Client: I have a nanobody designed against a response regulatory domain-containing protein from candidate phyla bacteria. How does it sit on its target?

The target sequence is: MPTGDGKGRRILVVDDEADIVNLLVEILTREGHQADTAPNGAAALTLVEGREYDLILCDLRMPVLDGPGFYRELQQRRPELVRRLVFITGDALSSSMAAFLSEAARPRLPKPFSVPEIREIVARALSEGQAEPS

The starting nanobody is: EVQLVESGGGVVQPGGSLRLSCVASRITFENSWMAWYRQTPGNQRDWLATIVDDEYPAYADSVKGRFTVSRDNAKNTVYLQMNSLRPEDTALYYCRDTNTKYWGQGTLVTVSS

Predicted complex (target, then binder):
């Protein structure tokens, strides 16, 4: 198992769609990262309590606890992790989801995306997620 | 609007092989994440495989080593090569565009003696 000392990062993928999750895990592990997965925001909250993550890729629409719900819980429980959050967005956004994304002001990755786009957003987010608040 | 058409299903004996095809239209196929699922009556669709390019296929444990997903971008086609087929592989097989969540109509595979 790669460690943080091996230059790989630990990334959490939060999405309920098996086809997307498993492909992201494949891409991330081939890039040298370690990936954990959660099928919804509630499972993701449990994981972030037990483990440090350098980046969290989180879908907006999920059962049990969705992306906005996960964001709000993270903001209260682990606010230092909010800067490590990137949202994955779909084709259509409701007005409430669009308002949320504007308020949260986190990087987002709209679908459809390519492997280079994943590599780019992950590299940028890992670099920027380590910055301290001013 | 995306259209997905599966083909290649049929009846085959246990241990046999089939190759399924899925032709996609009206998408930028090079960026499409294409997936195969299957469904038996009364059950949810089960994910089998996803591919964005030939370097990044992913498979469910139940089919790993027996099924191979591939794509031909010039033909806007994704394939599922199914080997060592078993009776429990009998199902309606669907392809899916994972980015836009479109489904095909399905192609029936029956594995029986």
């Amino acid at each position: 198992m790669p460690t943080g000392d091996g230059k790989g990062r630990r990334i959490l993928v939060v999405d309920d769609e098996a086809d997307i999750v498993n492909l992201l895990v494949e891409i991330l592990t081939r890039e040298g990262h370690q990936a954990d997965t959660a099928p919804n925001g509630a499972a993701a909250l449990t994981l972030v309590e037990g483990r440090e993550y350098d980046l969290i890729l989180c879908d907006l629409r999920m059962p049990v606890l969705d992306g906005p719900g996960f964001y709000r819980e993270l903001q209260q429980r682990r606010p230092e992790l909010v800067r490590r959050l990137v949202f994955i967005t779909g084709d259509a956004l409701s007005s409430s989801m669009a308002a949320f994304l504007s308020e949260a002001a986190r990087p987002r990755l709209p679908k459809p995306f390519s492997v280079p786009e994943i590599r780019e957003i992950v590299a940028r987010a890992l670099s920027e997620g380590q910055a301290e608040p001013s | 609007e995306v259209q997905l058409v599966e083909s290649g299903g049929g009846v085959v004996q246990p241990g046999g092989s089939l190759r399924l095809s899925c032709v996609a239209s009206r998408i930028t196929f090079e960026n499409s994440w294409m997936a195969w699922y299957r469904q038996t009556p009364g059950n949810q669709r089960d994910w089998l495989a996803t591919i964005v390019d030939d370097e990044y296929p992913a498979y469910a444990d139940s089919v790993k080593g027996r099924f191979t997903v591939s794509r031909d971008n010039a033909k806007n086609t994704v394939y599922l090569q199914m080997n060592s087929l078993r009776p429990e592989d009998t199902a309606l097989y669907y392809c899916r565009d994972t980015n836009t969540k479109y489904w095909g109509q399905g192609t029936l595979v029956t594995v029986s003696s």

Consultant: Every structure and binding effect I describe is predicted by computation rather than measured at the bench. Numbering runs sequentially along each chain, not by an antibody scheme.

The nanobody covers a mostly helical surface. Its Ala35, Tyr37, Trp47, Thr50 and Thr98 gather around target Asp19, while its Arg96 and Lys101 form salt bridges in that acidic area. Binder Trp33 lies against the hydrophobic target residues Ile20, Leu23, Leu24 and Phe113. Further out, binder Tyr56 meets target Ile27, Arg30 and Val115, and binder Asn99 touches a target loop at Pro112.

Client: What happens with p.Thr50Lys, in CDR2?

Consultant: The predicted effect is strongly negative. Binder Thr50 hydrogen-bonds to the backbone of target Asp19 and rests against that residue and Leu23. With lysine, the nanobody cannot be placed reliably, so there are no new contacts to read. A positive charge might seem suited to an aspartate, but the long side chain probably lacks room. The starting design remains the baseline.

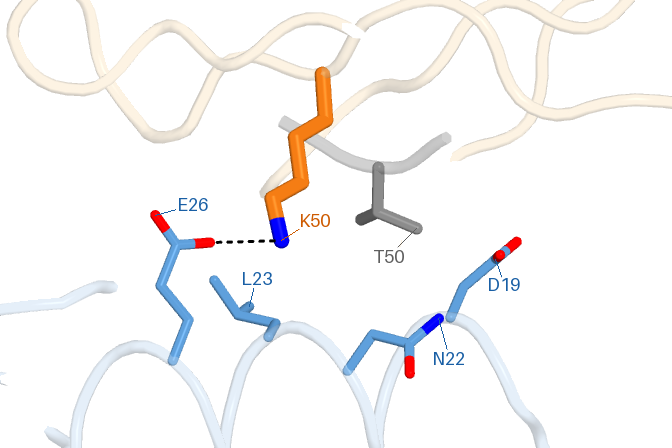
Close-up of p.Thr50Lys, with the old side chain in gray, the new one in orange and target Asp19, Asn22, Leu23 and Glu26 in blue. Only one of the repeated predictions is pictured each time, with dashes for its possible hydrogen bonds; the text counts only contacts that most of the models share.

Client: And p.Trp33Tyr, in CDR1?

Consultant: The predicted effect is neutral. Like tryptophan, tyrosine touches target Ile20 and Phe113 and hydrogen-bonds to the Phe113 backbone. It gives up target Leu23 and Leu24 but picks up Pro112, so the smaller aromatic seems to make an even trade. The baseline keeps Trp33.

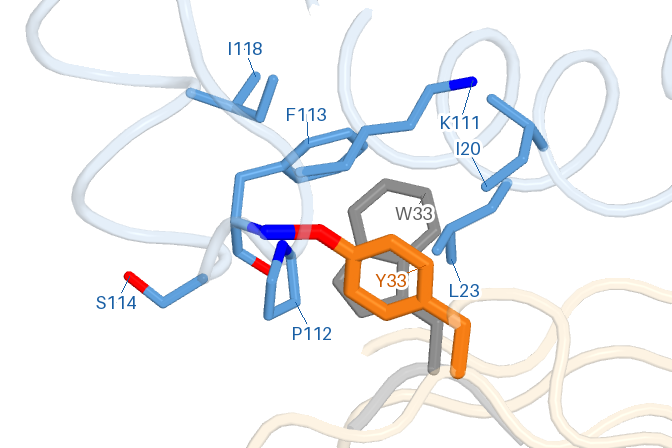
The replacement p.Trp33Tyr among target residues including Ile20, Leu23, Pro112 and Phe113.

Client: How does the design with p.Ala58Leu, in CDR2, fare?

Consultant: It shows a large negative predicted effect. Binder Ala58 sits against Asn22 and Leu23 on the target helix, whereas the leucine design has no dependable binding arrangement. I infer that a methyl group fits this close approach and a bulkier group holds the surfaces apart. Alanine stays.

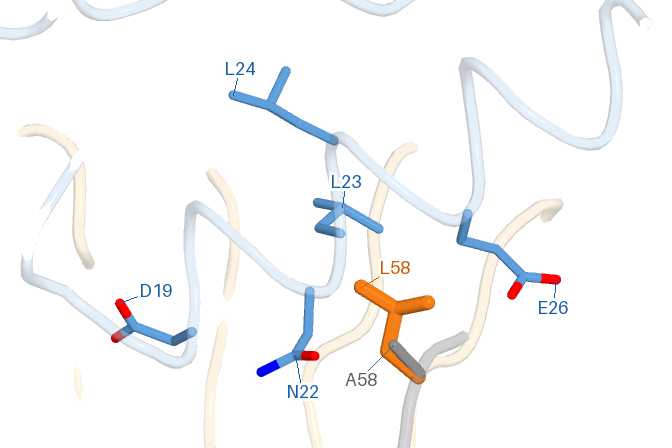
The p.Ala58Leu variant laid onto the earlier design's pose, with target Asp19, Asn22, Leu23, Leu24 and Glu26.

Client: What about p.Thr98Val, in CDR3?

Consultant: Here the predicted effect is positive. Both side chains lie against target Asp19 and Ile20, so the partners are unchanged. Valine has nearly the shape of threonine, with a methyl in place of the hydroxyl. That plausibly suits the nonpolar Ile20 and avoids the cost of stripping water from a polar group. This design becomes the baseline.

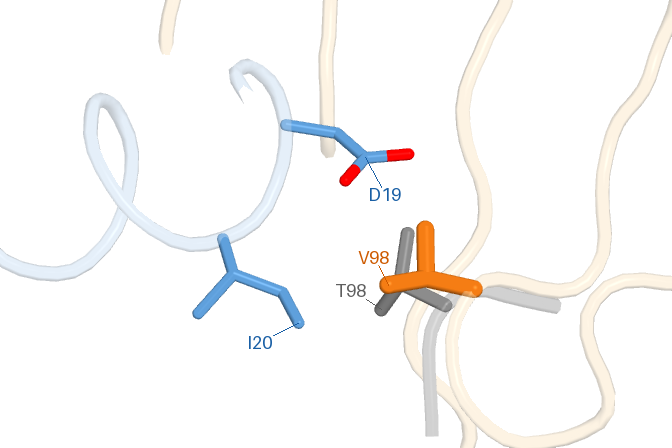
The replacement p.Thr98Val beside target Asp19 and Ile20.

Client: What does p.Tyr56Leu do in CDR2?

Consultant: Its predicted effect is negative. In the baseline, binder Tyr56 leans on target Ile27, Arg30 and Val115 and hydrogen-bonds to Glu31 and Arg119. Leucine keeps the packing partners but cannot make those bonds, and a new contact between binder Val52 and target Val115 does not compensate. Losing the ring, the hydroxyl or both could be responsible. Tyr56 is retained.

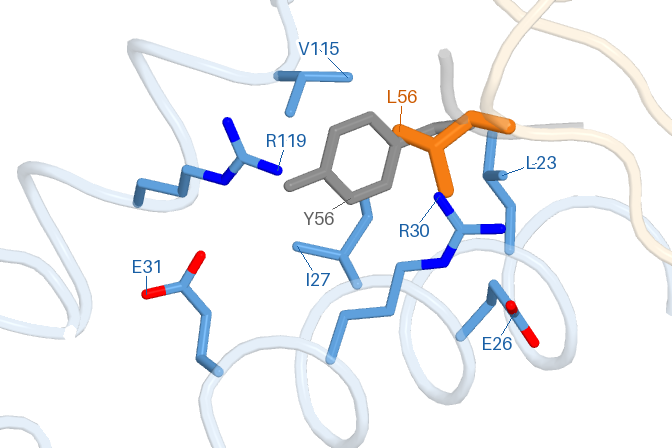
A view of p.Tyr56Leu with target residues including Ile27, Arg30, Glu31, Val115 and Arg119.

Client: And its neighbour, with p.Pro57Lys?

Consultant: That replacement has a positive predicted effect. Proline only grazes target Glu26 and Arg30, and lysine only brushes Leu23 and Glu26, while binder Trp33 loses touch with target Ile20. These contacts do not explain the gain. A freer backbone or a loose attraction to the acidic Glu26 is possible, but speculative. Lys57 joins Val98 in the baseline.

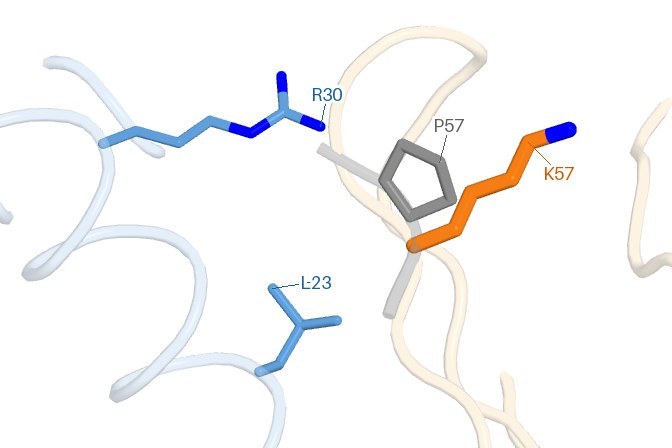
The replacement p.Pro57Lys, shown with target Leu23 and Arg30.

Client: How does p.Thr50Glu compare with that baseline?

Consultant: The predicted effect is negative by a wide margin. Threonine's hydrogen bond to the target Asp19 backbone and its fit against Leu23 give way to a complex too uncertain to interpret. Glutamate might be repelled by Asp19, but the oppositely charged lysine also fares badly here. The likelier shared problem is a long, charged side chain in a tight space. Thr50 stays.

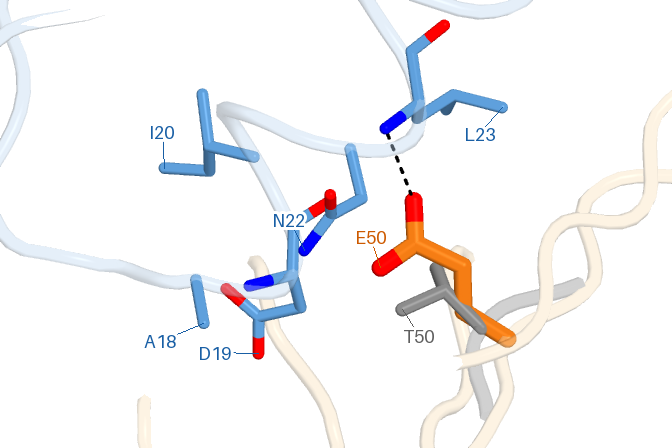
Close-up of p.Thr50Glu with target Ala18, Asp19, Ile20, Asn22 and Leu23.

Client: What comes of p.Asn99Phe, in CDR3?

Consultant: A strongly positive effect is predicted. Asparagine reaches only target Pro112, whereas phenylalanine spreads across Lys111, Pro112 and Phe113. The lysine's carbon chain and the proline and phenylalanine rings offer a nonpolar surface that probably suits an aromatic partner. The gain comes even though binder Trp33 loses its hydrogen bond to the target Phe113 backbone. Phe99 is carried into the baseline.

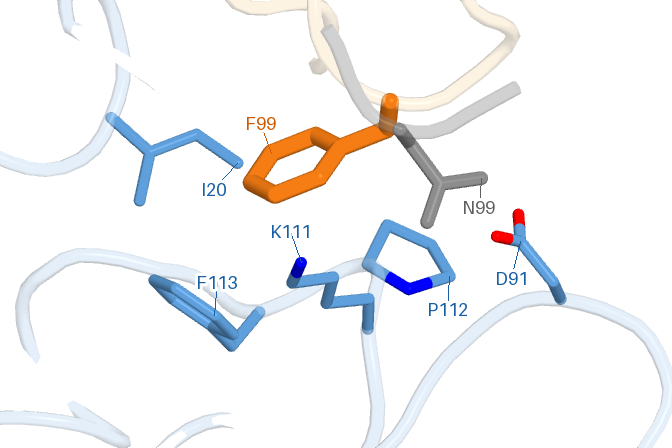
The replacement p.Asn99Phe with target Ile20, Asp91, Lys111, Pro112 and Phe113.

Client: And p.Phe99Tyr at the same position?

Consultant: Relative to phenylalanine, the predicted effect is negative. Tyrosine covers the same target residues, Lys111, Pro112 and Phe113, and adds a hydrogen bond to the Phe113 backbone, so the contacts alone do not account for the loss. Perhaps taking the hydroxyl out of water costs more than the bond repays. The baseline keeps Phe99.

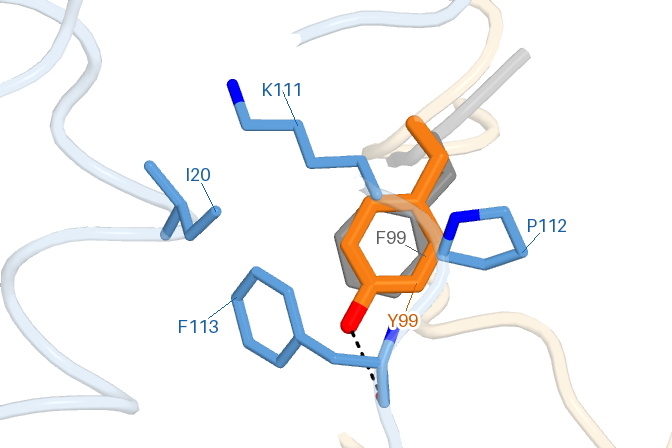
A view of p.Phe99Tyr beside target Ile20, Lys111, Pro112 and Phe113.

Client: What about p.Tyr56Phe, back in CDR2?

Consultant: Essentially no change is predicted. Phenylalanine still meets target Ile27, Arg30 and Val115, and it rests against Arg119 where tyrosine forms a hydrogen bond. Set beside the leucine design, this suggests that the broad aromatic ring matters more than the hydroxyl. The baseline continues with Tyr56.

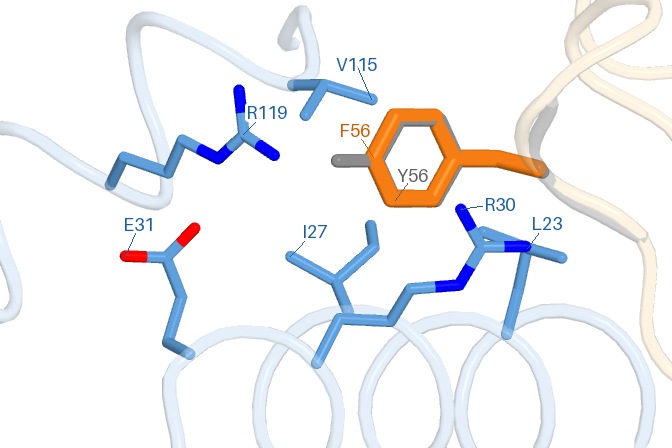
Close-up of p.Tyr56Phe with target residues including Ile27, Arg30, Val115 and Arg119.

Client: How does p.Arg96Ile, in CDR3, turn out?

Consultant: The predicted effect is about neutral. Binder Arg96 forms salt bridges with target Glu17 and Asp19, while isoleucine makes only glancing contact with Asp19. Salt bridges can contribute little overall because their charges are also well satisfied by water, which may apply here. Arg96 remains in place.

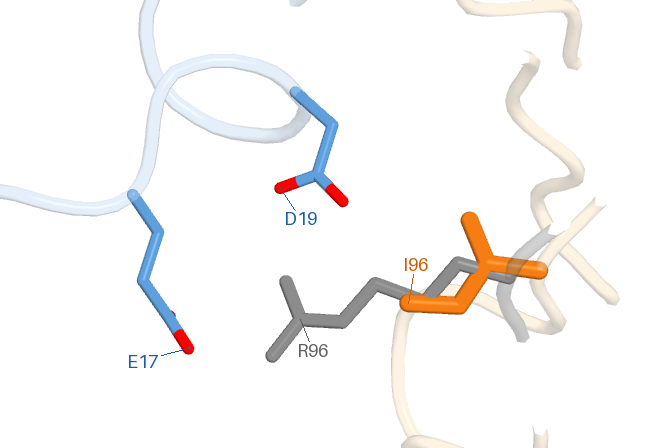
The replacement p.Arg96Ile with target Glu17 and Asp19.

Client: What does p.Phe99Pro do?

Consultant: This design has a negative predicted effect. Proline holds on to target Pro112 but no longer reaches Lys111 or Phe113. Binder Trp33 recovers its hydrogen bond to the target Phe113 backbone, yet that apparently cannot make up for the reduced coverage of the loop. Proline may also constrain CDR3. Phe99 stays.

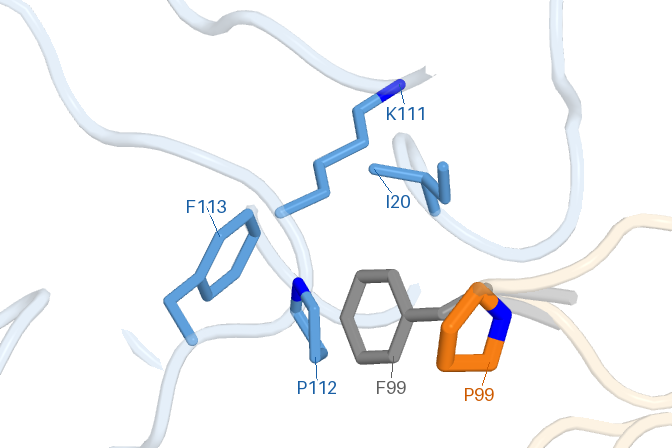
A view of p.Phe99Pro with target Ile20, Lys111, Pro112 and Phe113.

Client: And p.Ala35Val, in CDR1?

Consultant: The predicted effect is large and negative. Alanine sits against target Asp19, whereas valine, although bigger, hardly meets it. Binder Thr50 loses its hydrogen bond to the Asp19 backbone, and binder Trp47 loses contact with target Ala18. Elsewhere, binder Trp33 regains its bond to target Phe113 and binder Tyr56 settles against target Arg119, without rescuing the design. The branched side chain probably disturbs the close fit around Asp19, and the baseline retains Ala35.

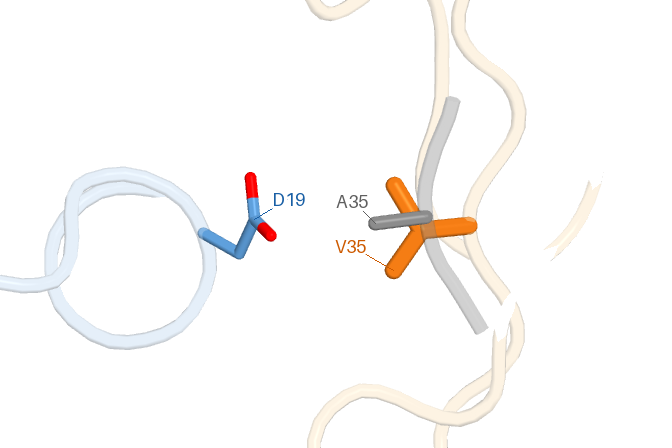
Close-up of p.Ala35Val beside target Asp19.

Client: What happens with p.Glu55Gln, in CDR2?

Consultant: It comes out neutral in the predictions. Either residue hydrogen-bonds to target Arg30 through the binder's backbone, which is presumably why removing the side-chain charge matters little. The baseline is unchanged.

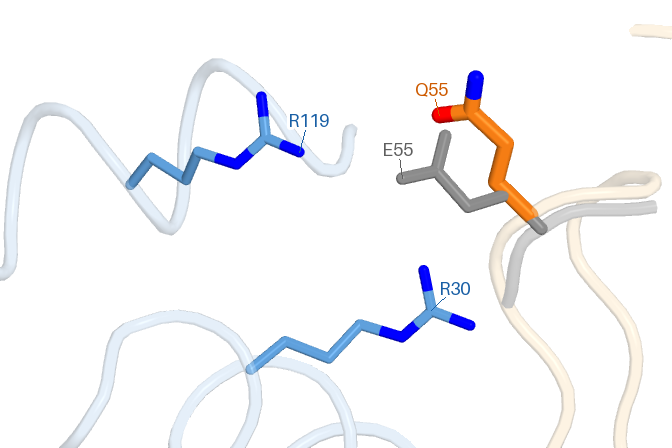
The replacement p.Glu55Gln with target Arg30 and Arg119.

Client: How about p.Arg96Tyr?

Consultant: No appreciable effect is predicted. The salt bridges to target Glu17 and Asp19 disappear, and tyrosine merely skims Asp19. Since isoleucine behaves likewise, arginine's charge appears dispensable here, though neither alternative offers a gain. Arg96 is kept.

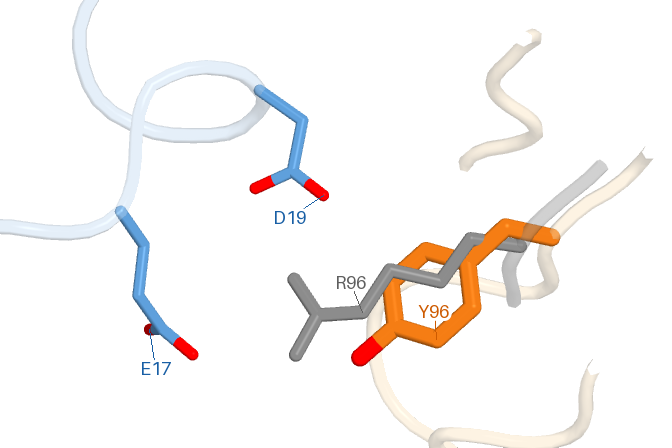
A view of p.Arg96Tyr with target Glu17 and Asp19.

Client: And p.Phe99Trp?

Consultant: The predicted effect is roughly neutral. Tryptophan keeps phenylalanine's contacts with target Lys111, Pro112 and Phe113 and extends to Ile20. Binder Val52 gains target Val115, but binder Trp33 loses target Ile27 and Ile118. The larger ring seems to redistribute the packing without improving it, so Phe99 remains.

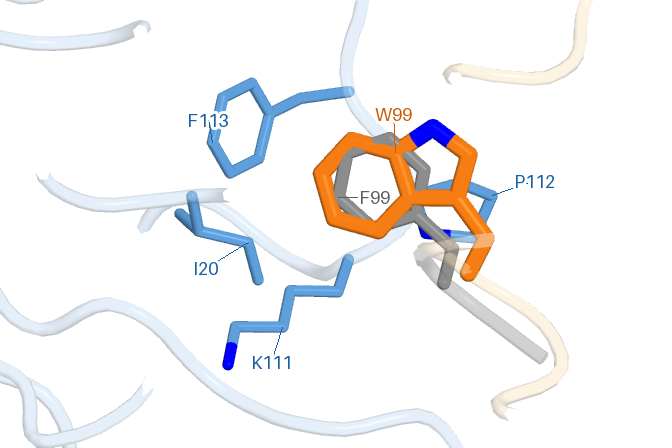
Close-up of p.Phe99Trp with target Ile20, Lys111, Pro112 and Phe113.

Client: Which design is best overall?

Consultant: It is the one carrying p.Pro57Lys, p.Thr98Val and p.Asn99Phe. Against the starting design, the predicted effect is strongly positive, and the interface is modelled with confidence.

Its sequence is: EVQLVESGGGVVQPGGSLRLSCVASRITFENSWMAWYRQTPGNQRDWLATIVDDEYKAYADSVKGRFTVSRDNAKNTVYLQMNSLRPEDTALYYCRDVFTKYWGQGTLVTVSS

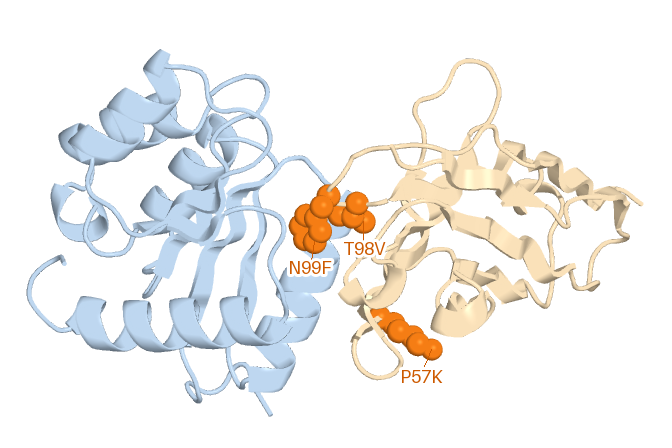
The whole final complex, with the target in pale blue, the binder in pale orange and the side chains changed by p.Pro57Lys, p.Thr98Val and p.Asn99Phe as orange spheres.

Client: So what does this target want from a binder?

Consultant: The predictions favor a close fit along the target helix that carries Asp19 and Leu23, flanked by aromatic side chains. Against that helix, they favor small binder residues: Ala35, Ala58 and the hydrogen-bonding Thr50. Framework Tyr37 and Trp47 also contact Asp19, though no replacement tests their importance.

On the target loop from Lys111 to Phe113, they favor phenylalanine or tryptophan at binder position 99. Position 56 does best with tyrosine or phenylalanine, position 33 accepts tryptophan or tyrosine, and position 98 prefers valine to threonine beside target Ile20. Lysine is favored over proline at 57 for unclear reasons, while the charges at 55 and 96 appear optional.

Above all, the predictions argue against bulkier residues at binder positions 35 and 58 and long, charged ones at 50. They also disfavor leucine at 56 and asparagine or proline at 99, where even tyrosine, with its extra hydrogen bond, falls short of phenylalanine.